# A nanobody against a Parvularcula Sel1 repeat protein

The binder covers a largely helical surface of a Sel1 repeat family protein from Parvularcula, together with an adjoining loop. The site mixes aliphatic and aromatic side chains with polar and charged ones. All structures and binding outcomes here are computed, and none has been measured.

Target sequence: MSIETRIEEILSAERVPSADEMYRMGIEASTGVEGGGVDLVAAHKWFNLAALQGNEEAMFYRRQITEEMDSRQVAAAQRDAREWLRKHRPAVTPAA

Starting nanobody (VHH): DVQLVESGGGLVQAGGSLGLSCAASGTRNILATVGWYRQAPGKQREMVATSDAGGSTNYADSAKGRFTISRDNAKNTVYLQMNSLKPEDTAVYYCNYELPPVDGKRPQYWGQGTQVTVSS

Here is the predicted structure of the unmutated complex.
């Protein structure tokens, strides 16, 4: 396996979901319809990230689930979103 | 599996009151538009009351001032308080959850219905 092929696999494994995919992840986490139960911290994170990438419905639903979250849950979701952005920033490319 | 189960229906005299409940499992009502609909014999199903995720409510003209929809997100339950009941309120009452759109479609779930009969 060539180094070039390995680099492509690493970059593909880090594919950034689209805003619509992030929105879907938020809906699934907040409603529990895909199984695994409700996770409002994950839902808030995905809605926040989807909204930053232009999904306007995510802004509305983030606001609604926030009404059901305490301040520790919101802080955790915000930390998780910042960490996700740090790991997946599209403006930061490897030197080479 | 999403399941909605209505309860609280029954026979009541005109002028009386009933409270309906709808318990949900398999999904949460936090982001749902929840609603109560009814169908009388020989008629089409009609909206009675809805409550969106933001808490805005909407009532059919026939229900305004007499019926109140409420929700308890923590209990995953929706309520319909019906006061000043009239014989024309006689119908099967259905609970509805409409979830946010996914892949361009809004999933909807319905209960089996609970009979409300108002005698004169």
């Amino acid at each position: 396996m060539s180094i070039e092929t390995r680099i492509e696999e690493i970059l593909s494994a880090e594919r950034v979901p689209s805003a619509d995919e992030m929105y879907r992840m938020g809906i699934e986490a907040s409603t529990g319809v895909e199984g695994g139960g409700v996770d409002l911290v994950a839902a808030h994170k995905w809605f926040n990230l989807a909204a930053l990438q232009g999904n306007e419905e995510a802004m509305f639903y983030r606001r609604q689930i926030t009404e059901e979250m305490d301040s520790r849950q919101v802080a955790a979701a915000q930390r998780d979103a910042r960490e996700w952005l740090r790991k997946h920033r599209p403006a930061v490319t490897p030197a080479a | 599996d999403v399941q909605l189960v209505e309860s609280g229906g029954g026979l009541v005299q005109a002028g009386g009151s009933l409270g309906l409940s709808c318990a949900a499992s398999g999904t949460r009502n936090i982001l749902a538009t929840v609603g109560w609909y009814r169908q009388a014999p020989g008629k089409q199903r009609e909206m009675v009351a809805t409550s969106d995720a933001g808490g805005s409510t909407n009532y059919a003209d026939s229900a305004k001032g007499r019926f109140t929809i409420s929700r308890d997100n923590a209990k995953n339950t929706v309520y319909l308080q019906m006061n000043s009941l009239k014989p024309e309120d006689t119908a099967v009452y259905y609970c509805n959850y409409e979830l946010p759109p996914v892949d361009g479609k809004r999933p909807q779930y319905w209960g089996q219905g609970t009979q409300v009969t108002v005698s004169s």

Residues are numbered sequentially along each chain, without an antibody numbering scheme. Replacements are always in the binder, and target residues are identified as such. Each variant is compared with the parent sequence, meaning the best design up to that point.

## CDR3 and its neighbouring loops

The first variant combines E98G, L99G and P101K in CDR3. E98 has no steady contact, L99 rests on target T31, and the P101 backbone hydrogen-bonds to target Y23. Swapping these in is predicted to leave a weaker binder, with no reliable placement on the target. Two glycines and the loss of a proline may make the loop too flexible.

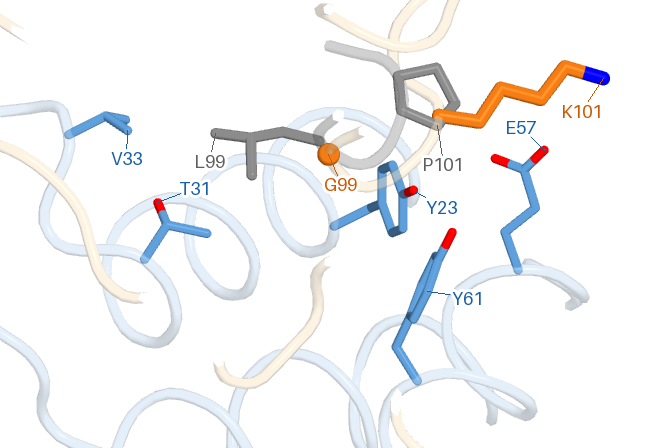
P101K and L99G near target Y23, T31 and Y61, with old side chains gray, new ones orange and target residues blue. Each close-up shows one of several predicted models, with close polar atoms joined by dashes; the text goes by what most predictions agree on, which may be fewer bonds.

G26L in CDR1 and A53T in CDR2 accompany P101I. G26 grazes target T31, G32 and V33, A53 grazes target F60 and Q64, and P101 bonds to target Y23. The predicted outcome is a large loss of binding. No dependable pose emerges, and the larger side chains may crowd close approaches.

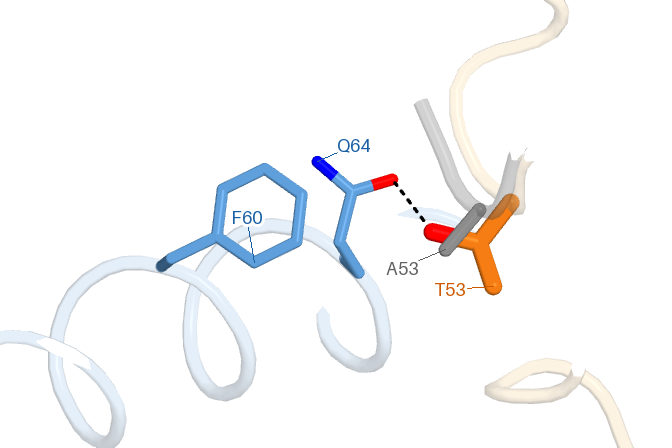
A53T beside target F60 and Q64.

A53N and G54N alter CDR2, where the G54 backbone hydrogen-bonds to target Q64, while D103W replaces the salt-bridge partner of target R24. Modelled binding gets worse, and the pose is uncertain. Tryptophan cannot supply the negative charge that pairs with arginine, although the asparagines could also contribute.

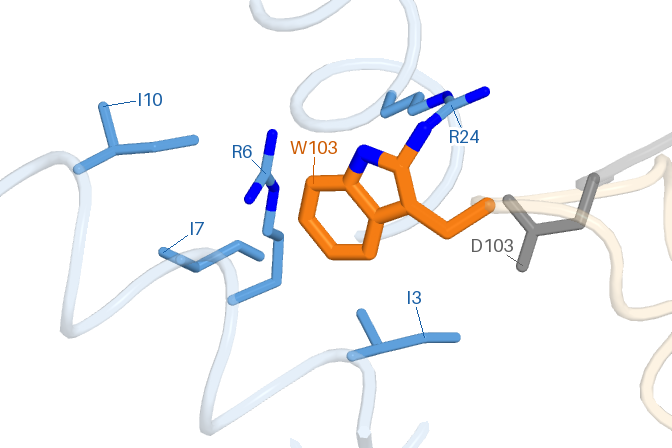
D103W with target R24, I3, R6, I7 and I10.

A32S changes a CDR1 residue without steady contacts, alongside L99G and P101K at the contacts with target T31 and Y23. This variant is predicted to perform worse than the parent sequence and has no settled pose. Its overlap with the first variant casts suspicion on the CDR3 pair, without separating the two.

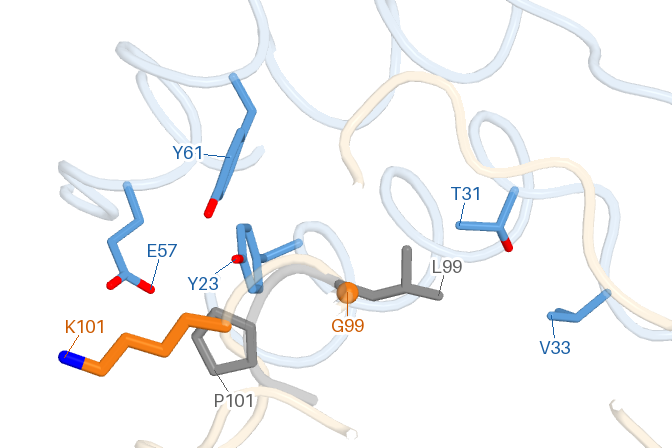
P101K and L99G near target Y23, T31 and V33.

## CDR1 and the surface around target T31 and Y61

T27S, L31V and D103E are conservative replacements. T27 hydrogen-bonds to the backbone of target T31, L31 packs against target S30, F47, Y61 and I65, and D103 pairs with target R24. Together they are expected to yield a stronger binder, which becomes the parent sequence. S27 and E103 preserve the hydrogen bond and salt bridge, V31 packs only against target Y61, and the P101 bond to target Y23 disappears. A smaller residue at 31 or a longer acid at 103 may seat the binder better, but neither is tested alone.

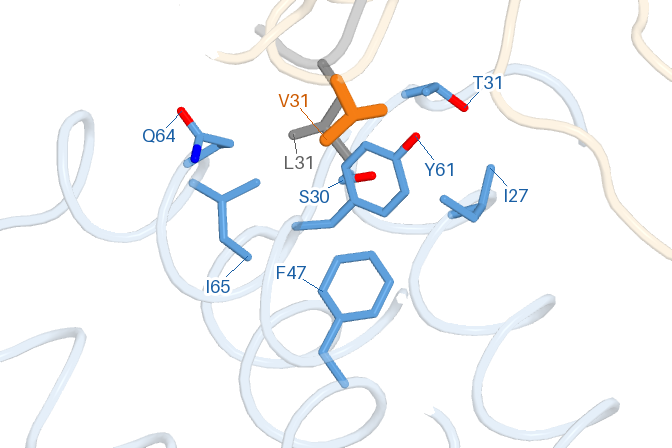
L31V among target S30, F47, Y61 and I65.

S27H, V31Y and P100I replace the hydrogen-bond partner of target T31, the valine on target Y61, and the proline lying on target I27 and Y61. The computed result is a large loss of binding, without a credible pose. Tyrosine may be too bulky here, and isoleucine lacks proline's backbone constraint.

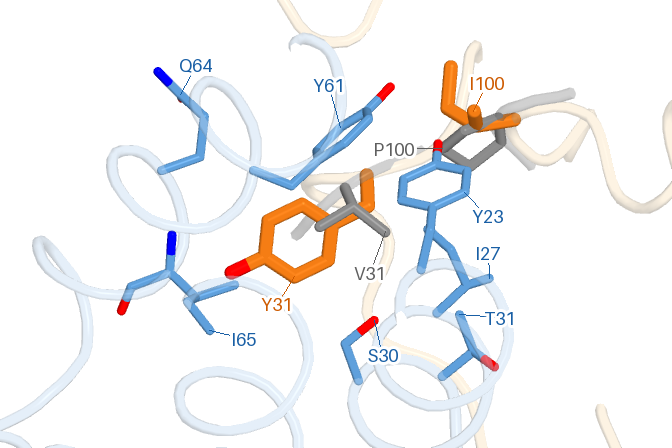
V31Y and P100I near target I27, T31 and Y61.

A32I alone enlarges an alanine that has no steady target contact. Predicted binding gets much worse. I32 now packs against target T31, while framework residue N73 loses its packing on target E68. The added bulk probably shifts CDR1 or the whole binder, at a cost the new contact does not repay.

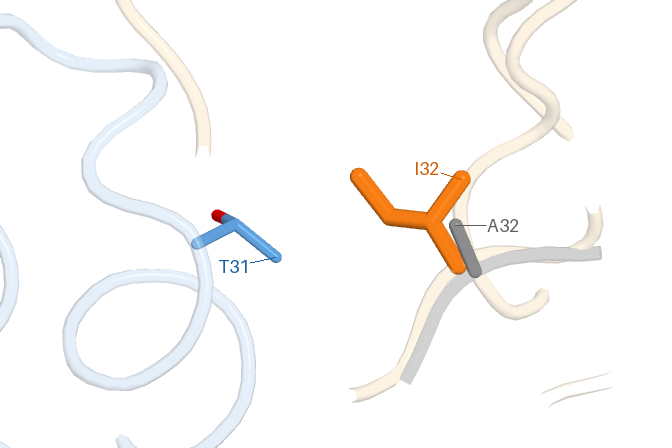
A32I beside target T31.

A53Y, P100N and Y109N span CDR2 and CDR3. In the parent sequence, A53 packs against target F60, P100 covers target I27 and Y61, and Y109 brushes target V33. The variant performs far worse in the prediction and cannot be placed reliably. Polar asparagine seems a poor substitute on the nonpolar patch beneath P100, and Y53 may add crowding.

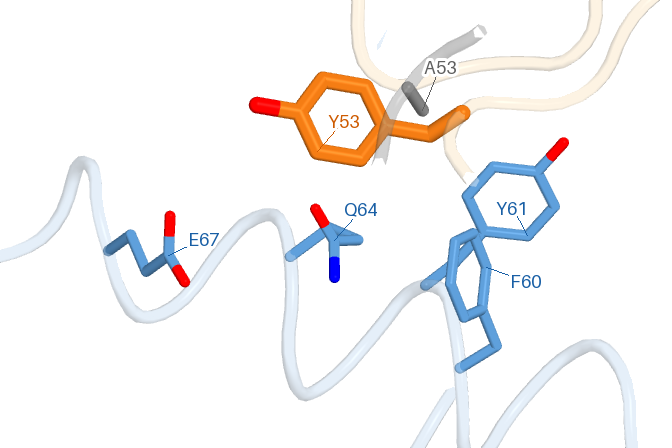
A53Y near target F60, Y61, Q64 and E67.

V31Q changes only the valine resting on target Y61. Swapping it in leaves a much weaker predicted binder with no well-defined pose. Because the replacement stands alone, it shows that this position matters. A longer, polar side chain probably cannot satisfy its amide against this largely hydrophobic surface.

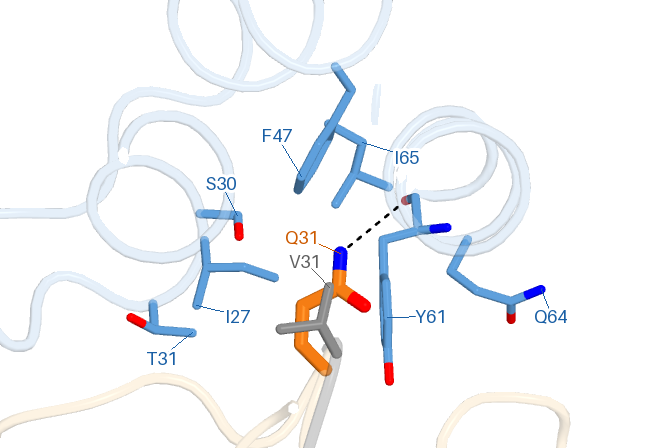
V31Q among target I27, F47, Y61 and I65.

I30R, V31P and Y109V affect I30, which packs against target L40, I65 and E68, and the contacts with target Y61 and, lightly, V33. The outcome is a large predicted loss of binding, and the pose is unresolved. Arginine might pair with target E68, but it would bring charge onto nonpolar neighbours, while proline may distort CDR1.

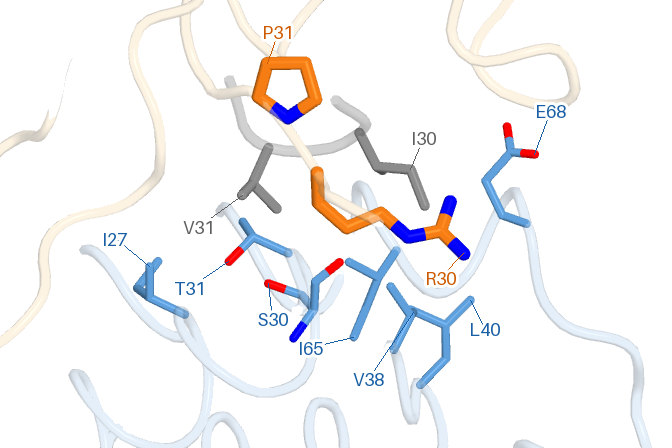
I30R and V31P laid onto the earlier design's pose, near target T31, L40, I65 and E68.

G26D and V31R are combined with V102Y. G26 skims target T31 and G32, V31 meets target Y61, and V102 packs against target Y23, R24 and I27. Computed binding gets much worse, with no trustworthy pose. As with glutamine, a long polar side chain at 31 is a plausible cause, though not the only candidate.

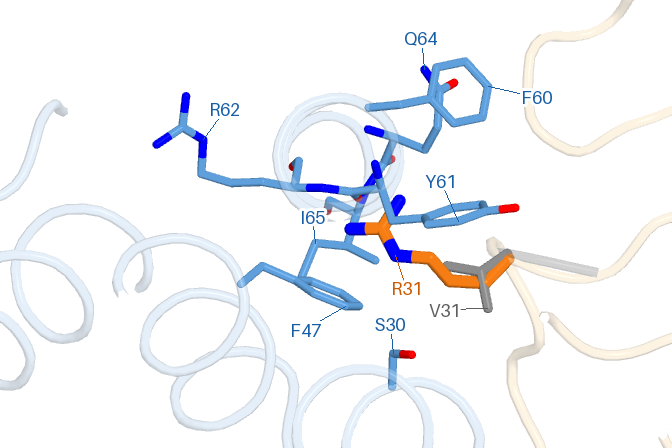
V31R laid onto the earlier design's pose, among target F47, Y61, R62 and I65.

R28N, I30Y and L99F come together. R28 packs on target V38 and shares a backbone hydrogen bond with target T31, I30 lies on target L40, I65 and E68, and L99 on target T31 and V33. This variant is predicted to perform far worse than the parent sequence. N28 and F99 keep the old contacts, but Y30 trades target I65 for V38. N73 gains a hydrogen bond to target E68, while S27 loses its bond to target T31 and A53 leaves target F60. The larger ring at 30 may push the binder out of position.

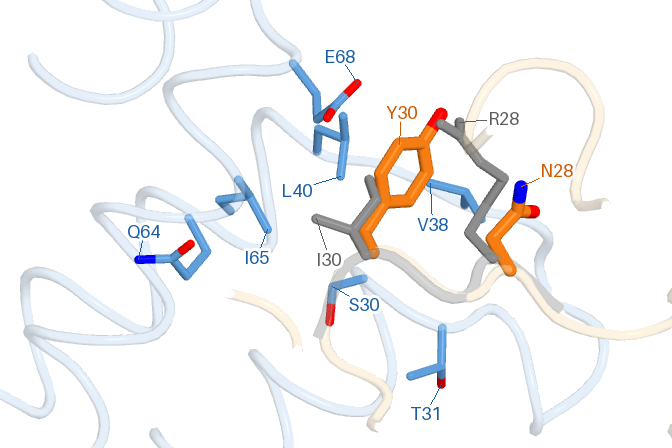
I30Y and R28N near target T31, V38, L40 and E68.

## CDR2 and CDR3 at target F60 and Y61

A53I, P100F and P101M replace the alanine on target F60, the proline on target I27 and Y61, and the proline skimming target Y23. These are expected to leave a much weaker binder, and no convincing pose is found. All three new residues are hydrophobic, which suggests that size and loop shape matter as well as polarity.

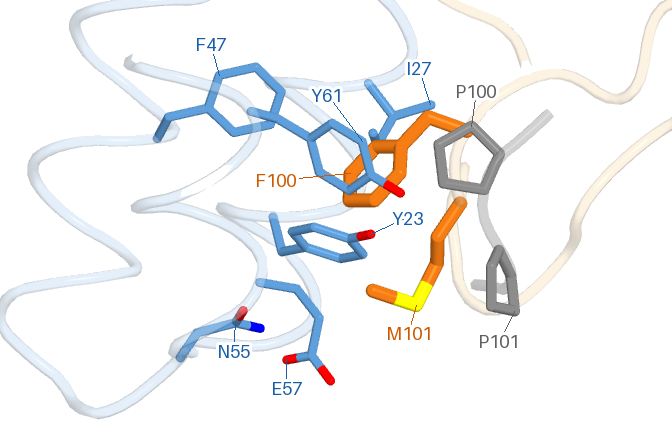
P100F and P101M laid onto the earlier design's pose, near target Y23, I27 and Y61.

G54L adds a side chain where glycine now only grazes target F60 and Q64. The modelled outcome is a large loss of binding, with no reliable pose. The CDR2 turn may need glycine's backbone freedom, or there may be no room for a side chain.

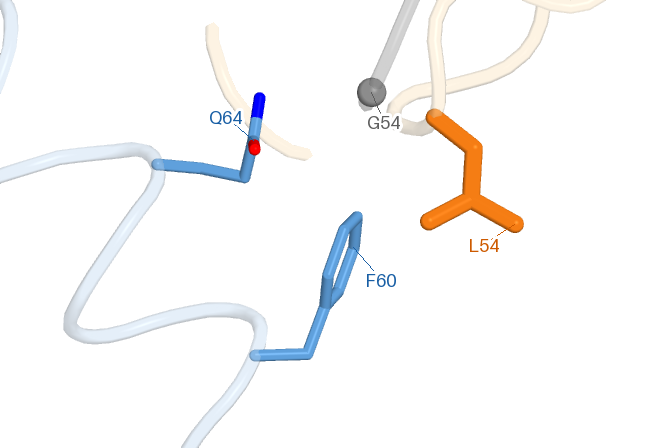
G54L beside target F60 and Q64.

G54T is combined with L99F, on target T31 and V33, and Y109L, at the edge of target V33. G54 again starts in light contact with target F60 and Q64. Predicted binding gets much worse and the placement is uncertain. Losing the glycine could suffice, as it does with G54L, so little follows about the CDR3 replacements.

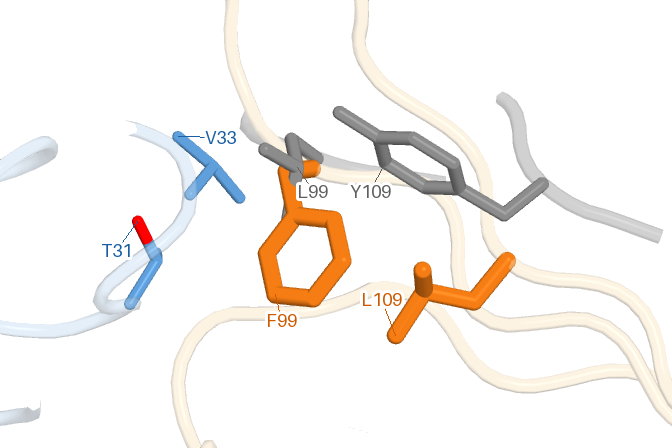
L99F and Y109L near target T31 and V33.

## The CDR1 and CDR3 loops around target I27 to V33

P107I replaces a CDR3 proline with no steady target contact. The variant is predicted to perform better than the parent sequence and takes its place. I107 has no steady contact either, but Y109 now packs against target V33. The benefit is probably indirect, with the freed backbone letting this end of CDR3 settle closer.

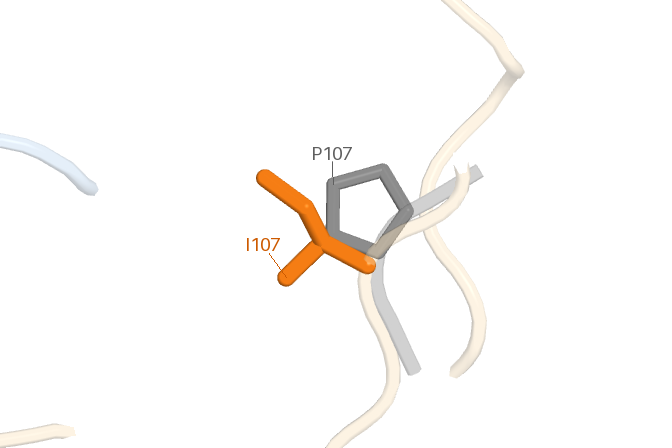
P107I, with no target residue close enough to be drawn.

A32I is tried on the new parent sequence, where the alanine still lacks steady contacts. Swapping it in leaves a much weaker predicted binder, this time without a dependable pose. The same result in two backgrounds suggests that this position has little room to spare.

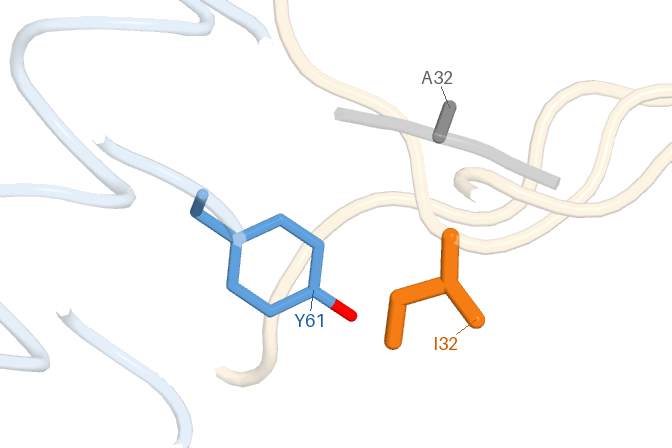
A32I laid onto the earlier design's pose, with target Y61.

V31I, P101Y and V102M enlarge residues that respectively pack on target Y61, brush target Y23, and pack on target R24 and I27. The computed outcome is a large loss of binding, with the pose undetermined. Isoleucine is a modest change, but it is not isolated, and the CDR3 replacements could equally disturb the fit.

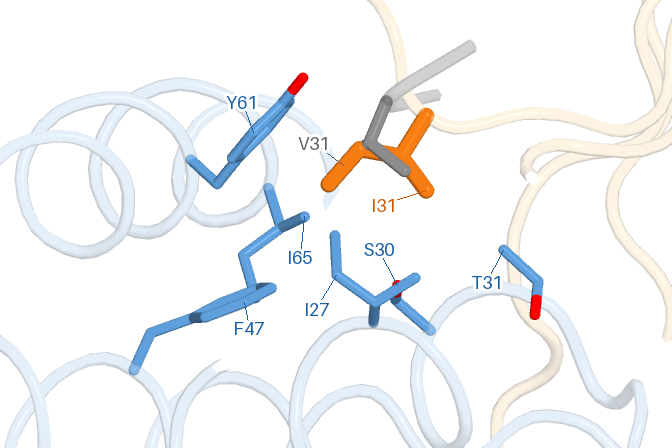
V31I among target I27, F47, Y61 and I65.

S27T, L99Y and Y109F act at the hydrogen bond to the target T31 backbone, the packing on target T31 and V33, and the ring on target V33. Predicted binding gets better, and all three are carried forward. Each new residue keeps its predecessor's contacts, while R28 loses its backbone bond to target T31. Aromatic rings may cover target V33 more snugly, but the contacts do not explain the gain. The losing L99F variants carry other changes, so they do not establish a need for tyrosine's hydroxyl.

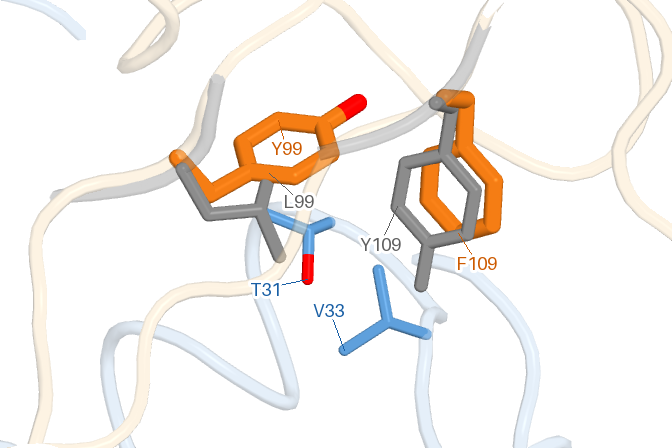
L99Y and Y109F near target T31 and V33.

## The assembled interface

The best design overall carries L31V, L99Y, D103E, P107I and Y109F, with position 27 back to threonine. It is predicted to bind far better than the starting nanobody, and its interface is modelled with confidence.

Final sequence: DVQLVESGGGLVQAGGSLGLSCAASGTRNIVATVGWYRQAPGKQREMVATSDAGGSTNYADSAKGRFTISRDNAKNTVYLQMNSLKPEDTAVYYCNYEYPPVEGKRIQFWGQGTQVTVSS

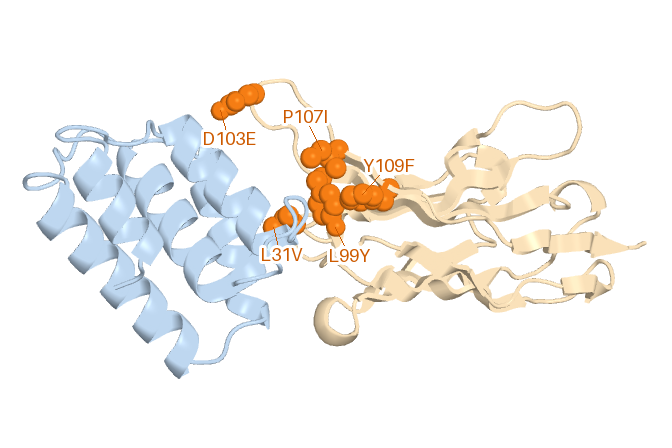
The whole final complex, with the target pale blue, the binder pale orange and side chains that differ from the start as orange spheres.

## What the target asks of a binder

In CDR1, the predictions favor threonine or serine at 27 to bond with the target T31 backbone, and compact hydrophobic residues at 30 and 31. I30 covers target L40, Q64, I65 and E68, and V31 meets target Y61. R28 on target V38, A53 on target F60 and N73 on target E68 complete the surrounding packing.

In CDR3, they favor P100 and V102 over target I27, with an acid at 103 to pair with target R24. Around target V33, they favor the aromatic Y99 and F109 together with I107, which also packs there in the final model.

The clearest changes to avoid, each tested alone, are glutamine at 31, isoleucine at 32 and leucine at 54. Every variant that enlarges A53 or replaces P100 or P101 also loses predicted binding, though always alongside other replacements. Overall, the predictions favor keeping A32, A53 and G54 small and preserving the proline pair, even where these residues make little contact.